Tuning a nanobody against a bacterial enamine/imine deaminase

An aspartate on a helix of a bacterial enamine/imine deaminase stands out at this binding site, because one nanobody loop both packs against it and hydrogen-bonds to it. All structures here were computed, and every verdict on binding is a prediction drawn from a modelled interface, not a measurement.

Target sequence: MTIERIETSKRMSRIVKHNGTIYLCGQVCQDATKDITEQTQTMLDKVEALLLQAGSDKKHILSATIYVKDMSYFSEMNAVWDAWVIEGYAPARACVAAKMAREALLVEISVVAAEIQA

Starting nanobody sequence: QVQLVETGGGLVQPGGSLRLSCTASGFTLKKHYMHWVRQAPGKGLEWLSGIFPYSGYAFYADSVKGRFTISRDNAKNTLYLQMNSLQPDDTAVYFCAKSSIGIRRSEIDYWGQGTQVTVSS

Residues are numbered sequentially along each chain, not by an antibody scheme. In the starting model, the nanobody's CDR2 loop covered that aspartate, target Asp45, with Phe52, Tyr54 and Ser55, while its Tyr57 and Phe59 rested on target Lys46 and Leu52, respectively. Tyr33 of CDR1 and the backbone of Ile103 in CDR3 hydrogen-bonded to target Glu48. CDR3 also reached a target loop, meeting Lys58 with the backbone of Ile101 and Asp57 with Arg104.

Each variant carried one replacement in the nanobody and was compared with the template, meaning the best design up to that point.

F52Y, in CDR2, was predicted to destabilize the complex greatly. Phe52 had lain against Asp45, Glu48 and Ala49 on the target helix, and the tyrosine variant could not be placed reliably. Tyrosine adds only a hydroxyl, so this spot may lack either the room or a hydrogen-bond partner for that group.

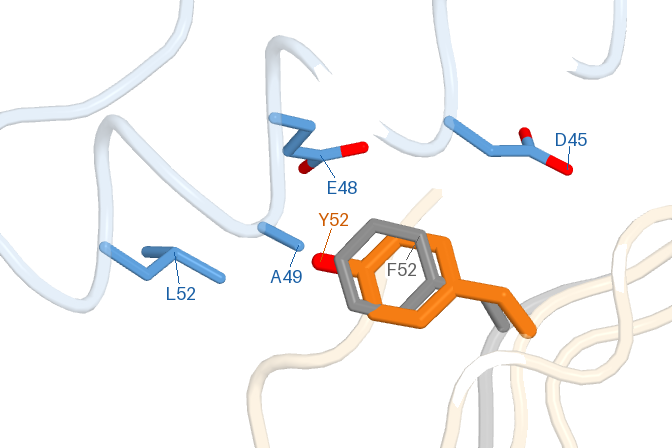
F52Y, with the old side chain in gray, the new one in orange, and target Asp45, Glu48, Ala49 and Leu52 in blue. The close-ups each come from a single predicted structure, whose polar contacts are dashed; the text follows the consensus of the predictions, so the two can differ.

With S55Y, also in CDR2, the modelled interaction got weaker. Ser55 had touched target Thr42 and Asp45, hydrogen-bonding to Asp45 through its hydroxyl and to Gln30 and Asp45 through its backbone. The variant's position on the target was uncertain, but a bulky ring probably cannot reproduce such short-range bonding.

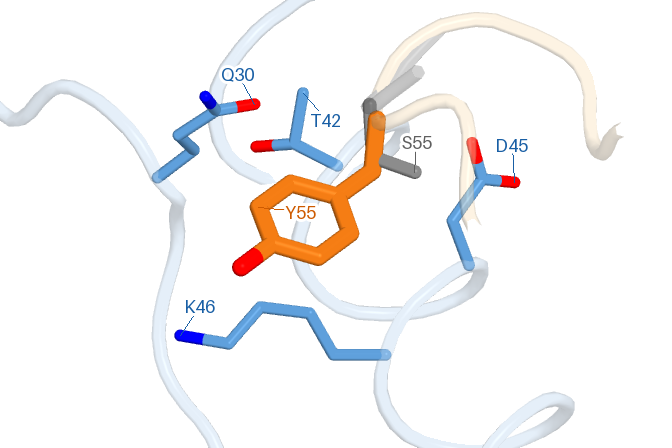
S55Y beside target Gln30, Thr42, Asp45 and Lys46.

F52D was predicted to be very harmful. It removed the ring that had covered target Asp45, Glu48 and Ala49, and no dependable binding arrangement emerged. A carboxylate between these acidic residues would be expected to repel them, and burying it would cost it its surrounding water.

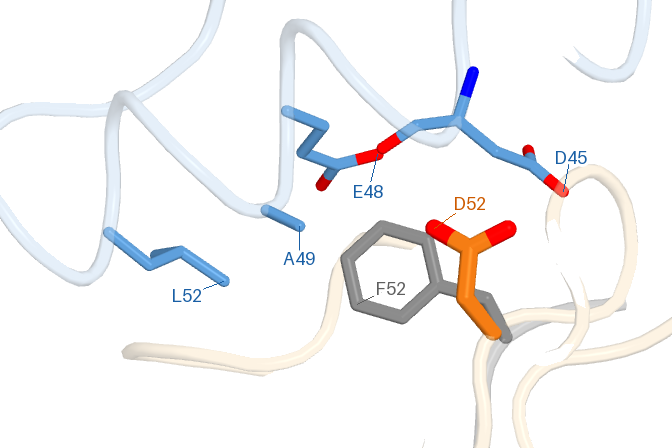
F52D laid onto the template's pose, near target Asp45, Glu48, Ala49 and Leu52.

F52W made the modelled interaction much weaker. There was no trustworthy pose to compare with phenylalanine's packing on the helix. Tryptophan is still aromatic and largely nonpolar, so the likeliest difficulty was the size of its double ring.

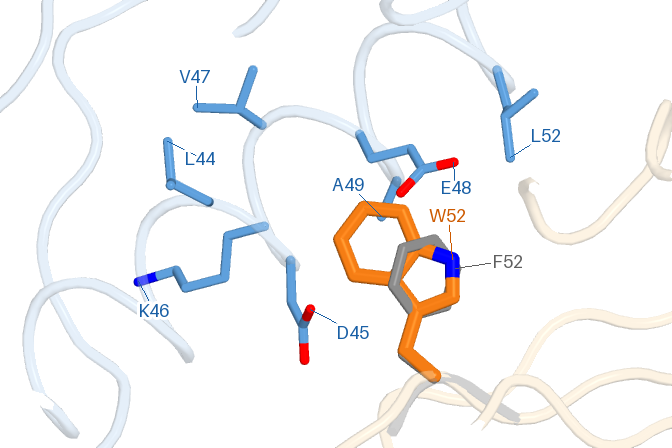
F52W laid onto the template's pose, with target residues including Asp45, Glu48, Ala49 and Leu52.

Y57I, in CDR2, was predicted to stabilize the complex greatly. Tyr57 had leaned only on target Lys46, whereas isoleucine kept that contact and also reached Ala49. A compact, branched hydrocarbon plausibly fits the surface formed by lysine's carbon chain and alanine's methyl group, since even a charged residue offers nonpolar surface along its stem. This variant became the template.

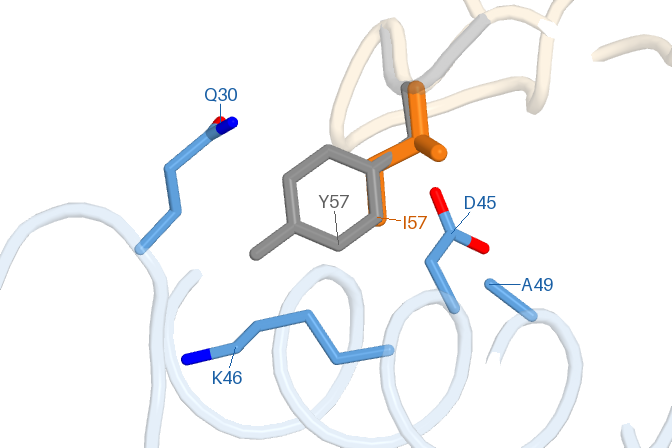
Y57I beside target Gln30, Asp45, Lys46 and Ala49.

S55R weakened the modelled interaction sharply. In the template, Ser55 still hydrogen-bonded to target Gln30 and Asp45, while the arginine variant found no convincing placement. A positive charge might seem a natural partner for aspartate, but this result and that of S55Y suggest that small size matters more here.

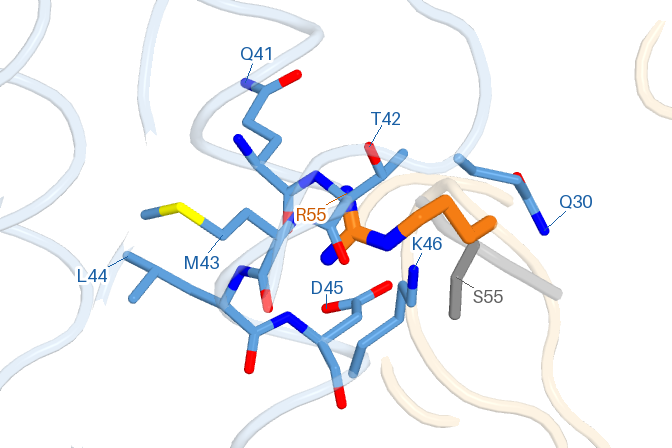
S55R laid onto the template's pose, with target residues including Gln30, Thr42, Asp45 and Lys46.

For Y54T, in CDR2, the prediction was a much less stable complex. Tyr54 had rested against target Gln41 and made a backbone hydrogen bond to Asp45. Threonine instead touched target Glu38 and hydrogen-bonded to Gln41. The new bond apparently did not make up for the broad ring surface and the lost link to Asp45.

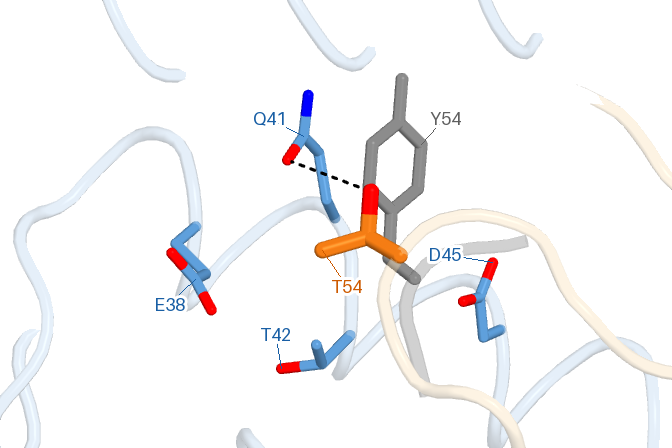
Y54T beside target Glu38, Gln41, Thr42 and Asp45.

I57F was predicted to be harmful. Phenylalanine stayed against target Lys46 but lost isoleucine's contact with Ala49, recalling the original tyrosine. This suggests that a flat ring suits the position less well even without a hydroxyl.

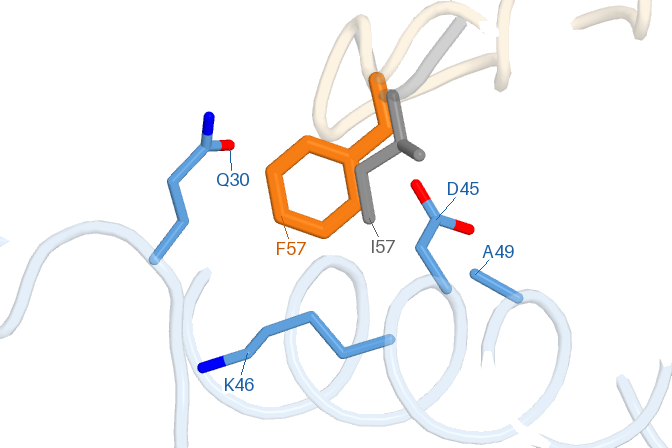
I57F beside target Gln30, Asp45, Lys46 and Ala49.

The modelled interaction got far weaker with I57V. Where isoleucine had spanned target Lys46 and Ala49, valine made no lasting contact. It has the same branching but is one carbon shorter, and it probably fell short of the helix.

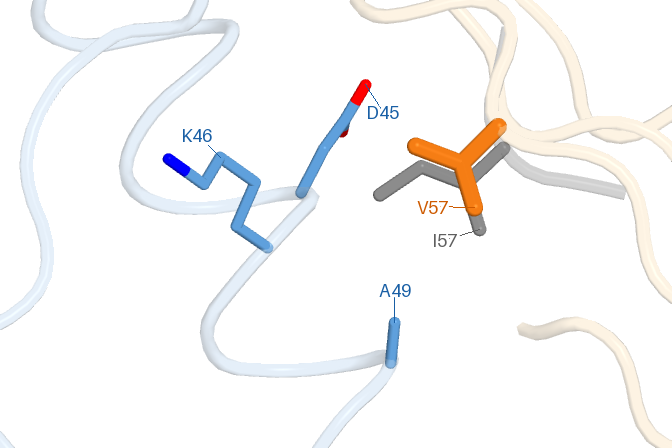
I57V beside target Asp45, Lys46 and Ala49.

H32N, in CDR1, was predicted to be helpful. Neither histidine nor asparagine consistently touched the target, but contacts shifted elsewhere. Nanobody Ile103 packed against target Glu48 and regained a backbone hydrogen bond to it, seen at the start but absent from the template's model. Meanwhile, nanobody Phe59 lost a contact with target Ala49. The replacement may have acted indirectly, by changing how the loops settled. It joined Y57I in the template.

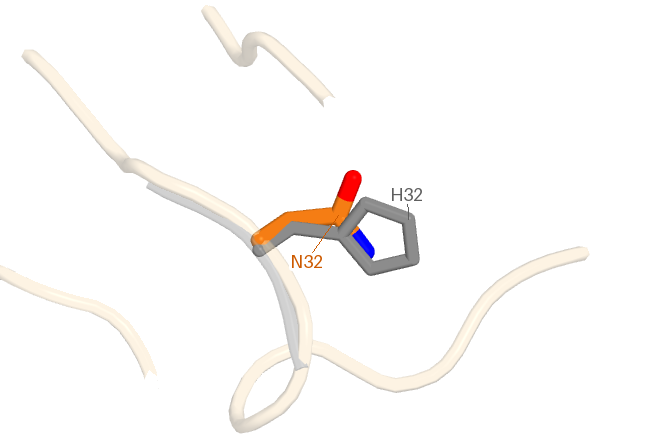
H32N, with no target residue close enough to be drawn.

Y33H, in CDR1, was predicted to destabilize the complex. In this template, Tyr33 lay against target Glu48 and hydrogen-bonded to both Glu48 and Lys58. Histidine kept only the hydrogen bond to Glu48. The shorter side chain seemed unable to bridge the target's helix and loop as tyrosine did, with a hydroxyl that can both donate and accept hydrogen bonds.

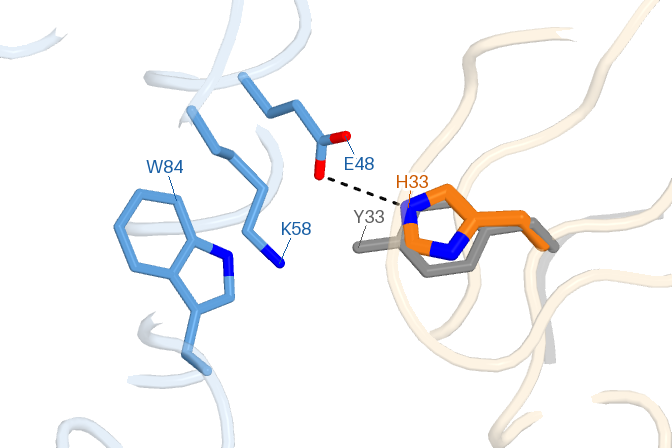
Y33H beside target Glu48, Lys58 and Trp84.

With L29F, also in CDR1, the modelled interaction got stronger. Neither residue had a persistent contact with the target, so the contacts do not explain the gain. A larger nonpolar side chain might support the loop from within, although that is conjecture. The replacement was carried forward with H32N and Y57I.

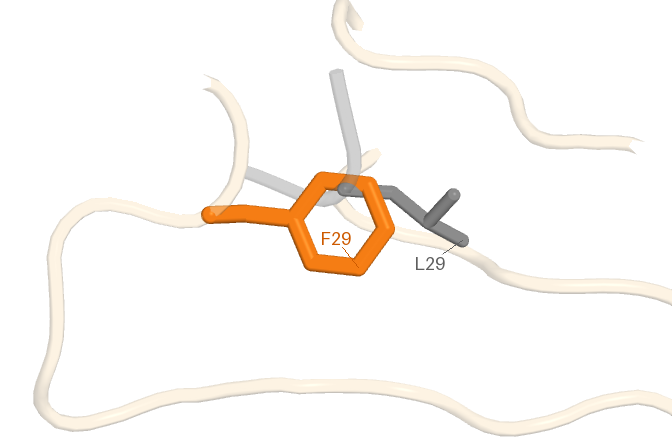
L29F, with no target residue near enough to appear.

R104T, in CDR3, was predicted to be harmless, with no real gain either. Arg104 had packed against target Asp57 and formed a salt bridge with it, while threonine only grazed target Leu52. Salt bridges can contribute little overall because both charges give up contact with water, which may have been the case here. The template kept arginine.

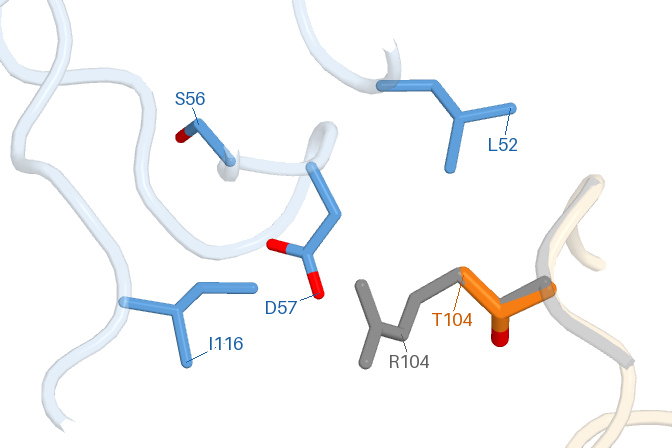
R104T beside target Leu52, Ser56, Asp57 and Ile116.

I57F, now made in the template carrying L29F and H32N, again weakened the modelled interaction. This time phenylalanine touched both target Lys46 and Ala49, as isoleucine did, so losing Ala49 cannot be the whole explanation for the ring's poorer showing. Nanobody Glu107 also came close to target Glu48. Accommodating the ring may have shifted the binder enough to bring these like charges together.

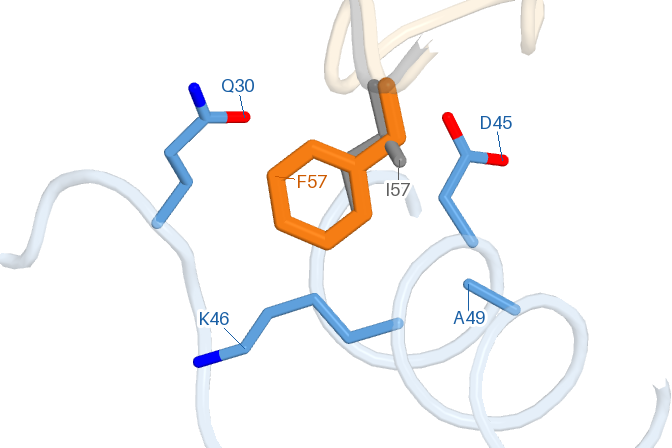
I57F in the updated template, beside target Gln30, Asp45, Lys46 and Ala49.

F59M, in CDR2, left the predicted stability about the same. Methionine took over phenylalanine's contact with target Leu52, and nanobody Pro53 came to rest against target Asp45. The leucine appeared to accept a flexible nonpolar partner as readily as an aromatic one. Phe59 stayed in the template.

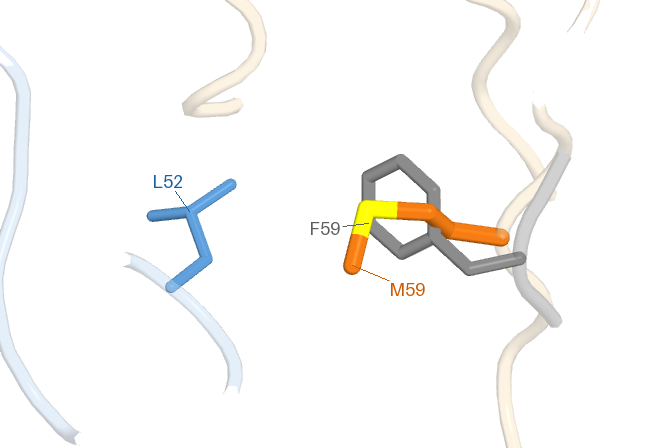
F59M beside target Leu52.

F52I was predicted to destabilize the complex severely. Isoleucine retained phenylalanine's contacts with target Asp45 and Ala49 but lost the one with Glu48. Being nonpolar was evidently not enough, and a side chain that branches right next to the backbone may sit awkwardly here.

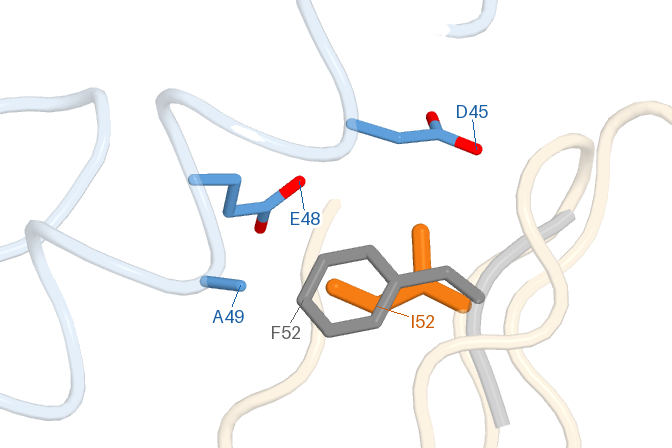
F52I beside target Asp45, Glu48 and Ala49.

With F52L, the modelled interaction was essentially unchanged. Leucine also touched target Asp45 and Ala49 and gave up Glu48, so the contacts alone do not explain why it fared differently from isoleucine. Shape is a plausible reason, because leucine, like phenylalanine, branches one carbon farther from the backbone. Tyrosine, aspartate and tryptophan do too, but they bring polarity, charge or extra bulk. The template kept Phe52.

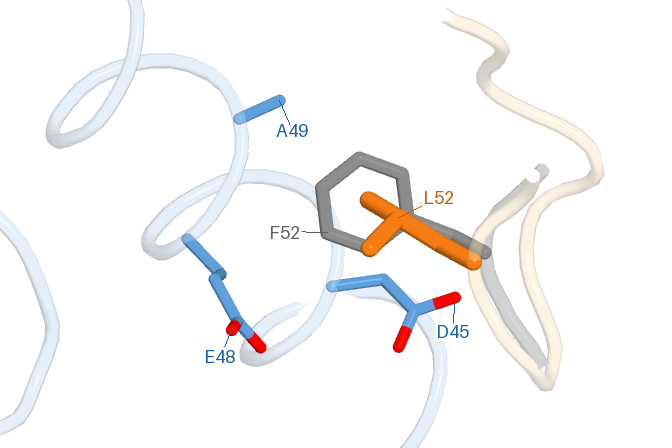
F52L beside target Asp45, Glu48 and Ala49.

The best design overall was L29F/H32N/Y57I. It was predicted to form a much more stable complex than the starting nanobody, and its interface was modelled with confidence.

Final nanobody sequence: QVQLVETGGGLVQPGGSLRLSCTASGFTFKKNYMHWVRQAPGKGLEWLSGIFPYSGIAFYADSVKGRFTISRDNAKNTLYLQMNSLQPDDTAVYFCAKSSIGIRRSEIDYWGQGTQVTVSS

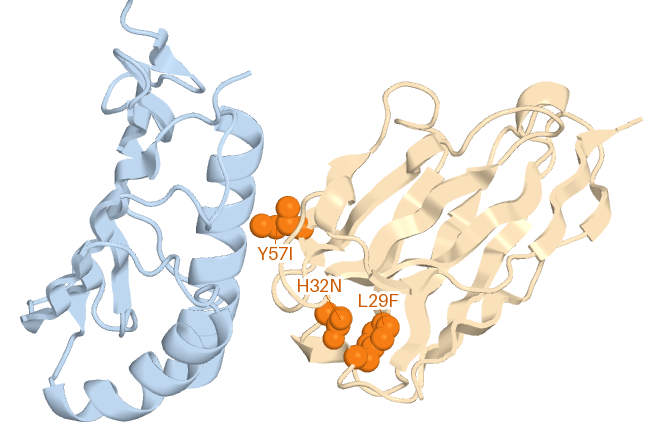
The whole final complex, with the target in pale blue, the nanobody in pale orange and the side chains of L29F/H32N/Y57I as orange spheres.

For this target, the predictions favor a close fit between CDR2 and the helix around Asp45. Nanobody position 52 did best with phenylalanine or leucine against target Asp45 and Ala49, and position 57 with isoleucine across target Lys46 and Ala49. Between them, the models preferred tyrosine at 54 for packing and a small, hydrogen-bonding serine at 55. In CDR1, they favored Tyr33 to link target Glu48 and Lys58, along with Phe29 and Asn32, which made no steady contact themselves. CDR3 supplied backbone hydrogen bonds to the same glutamate and lysine. There was more freedom at nanobody position 59, where methionine also covered target Leu52, and at 104, where the salt bridge appeared dispensable.

The predictions argue against bulky residues at 55, aromatic rings or the shorter valine at 57, and trading the tyrosines at 33 and 54 for smaller polar residues. At 52, they disfavor added polarity, negative charge, a larger ring and branching next to the backbone. Although the target helix carries several charges, the modelled interaction was strongest when well-shaped nonpolar side chains lay along it and the hydrogen bonds to Asp45 and Glu48 stayed in place.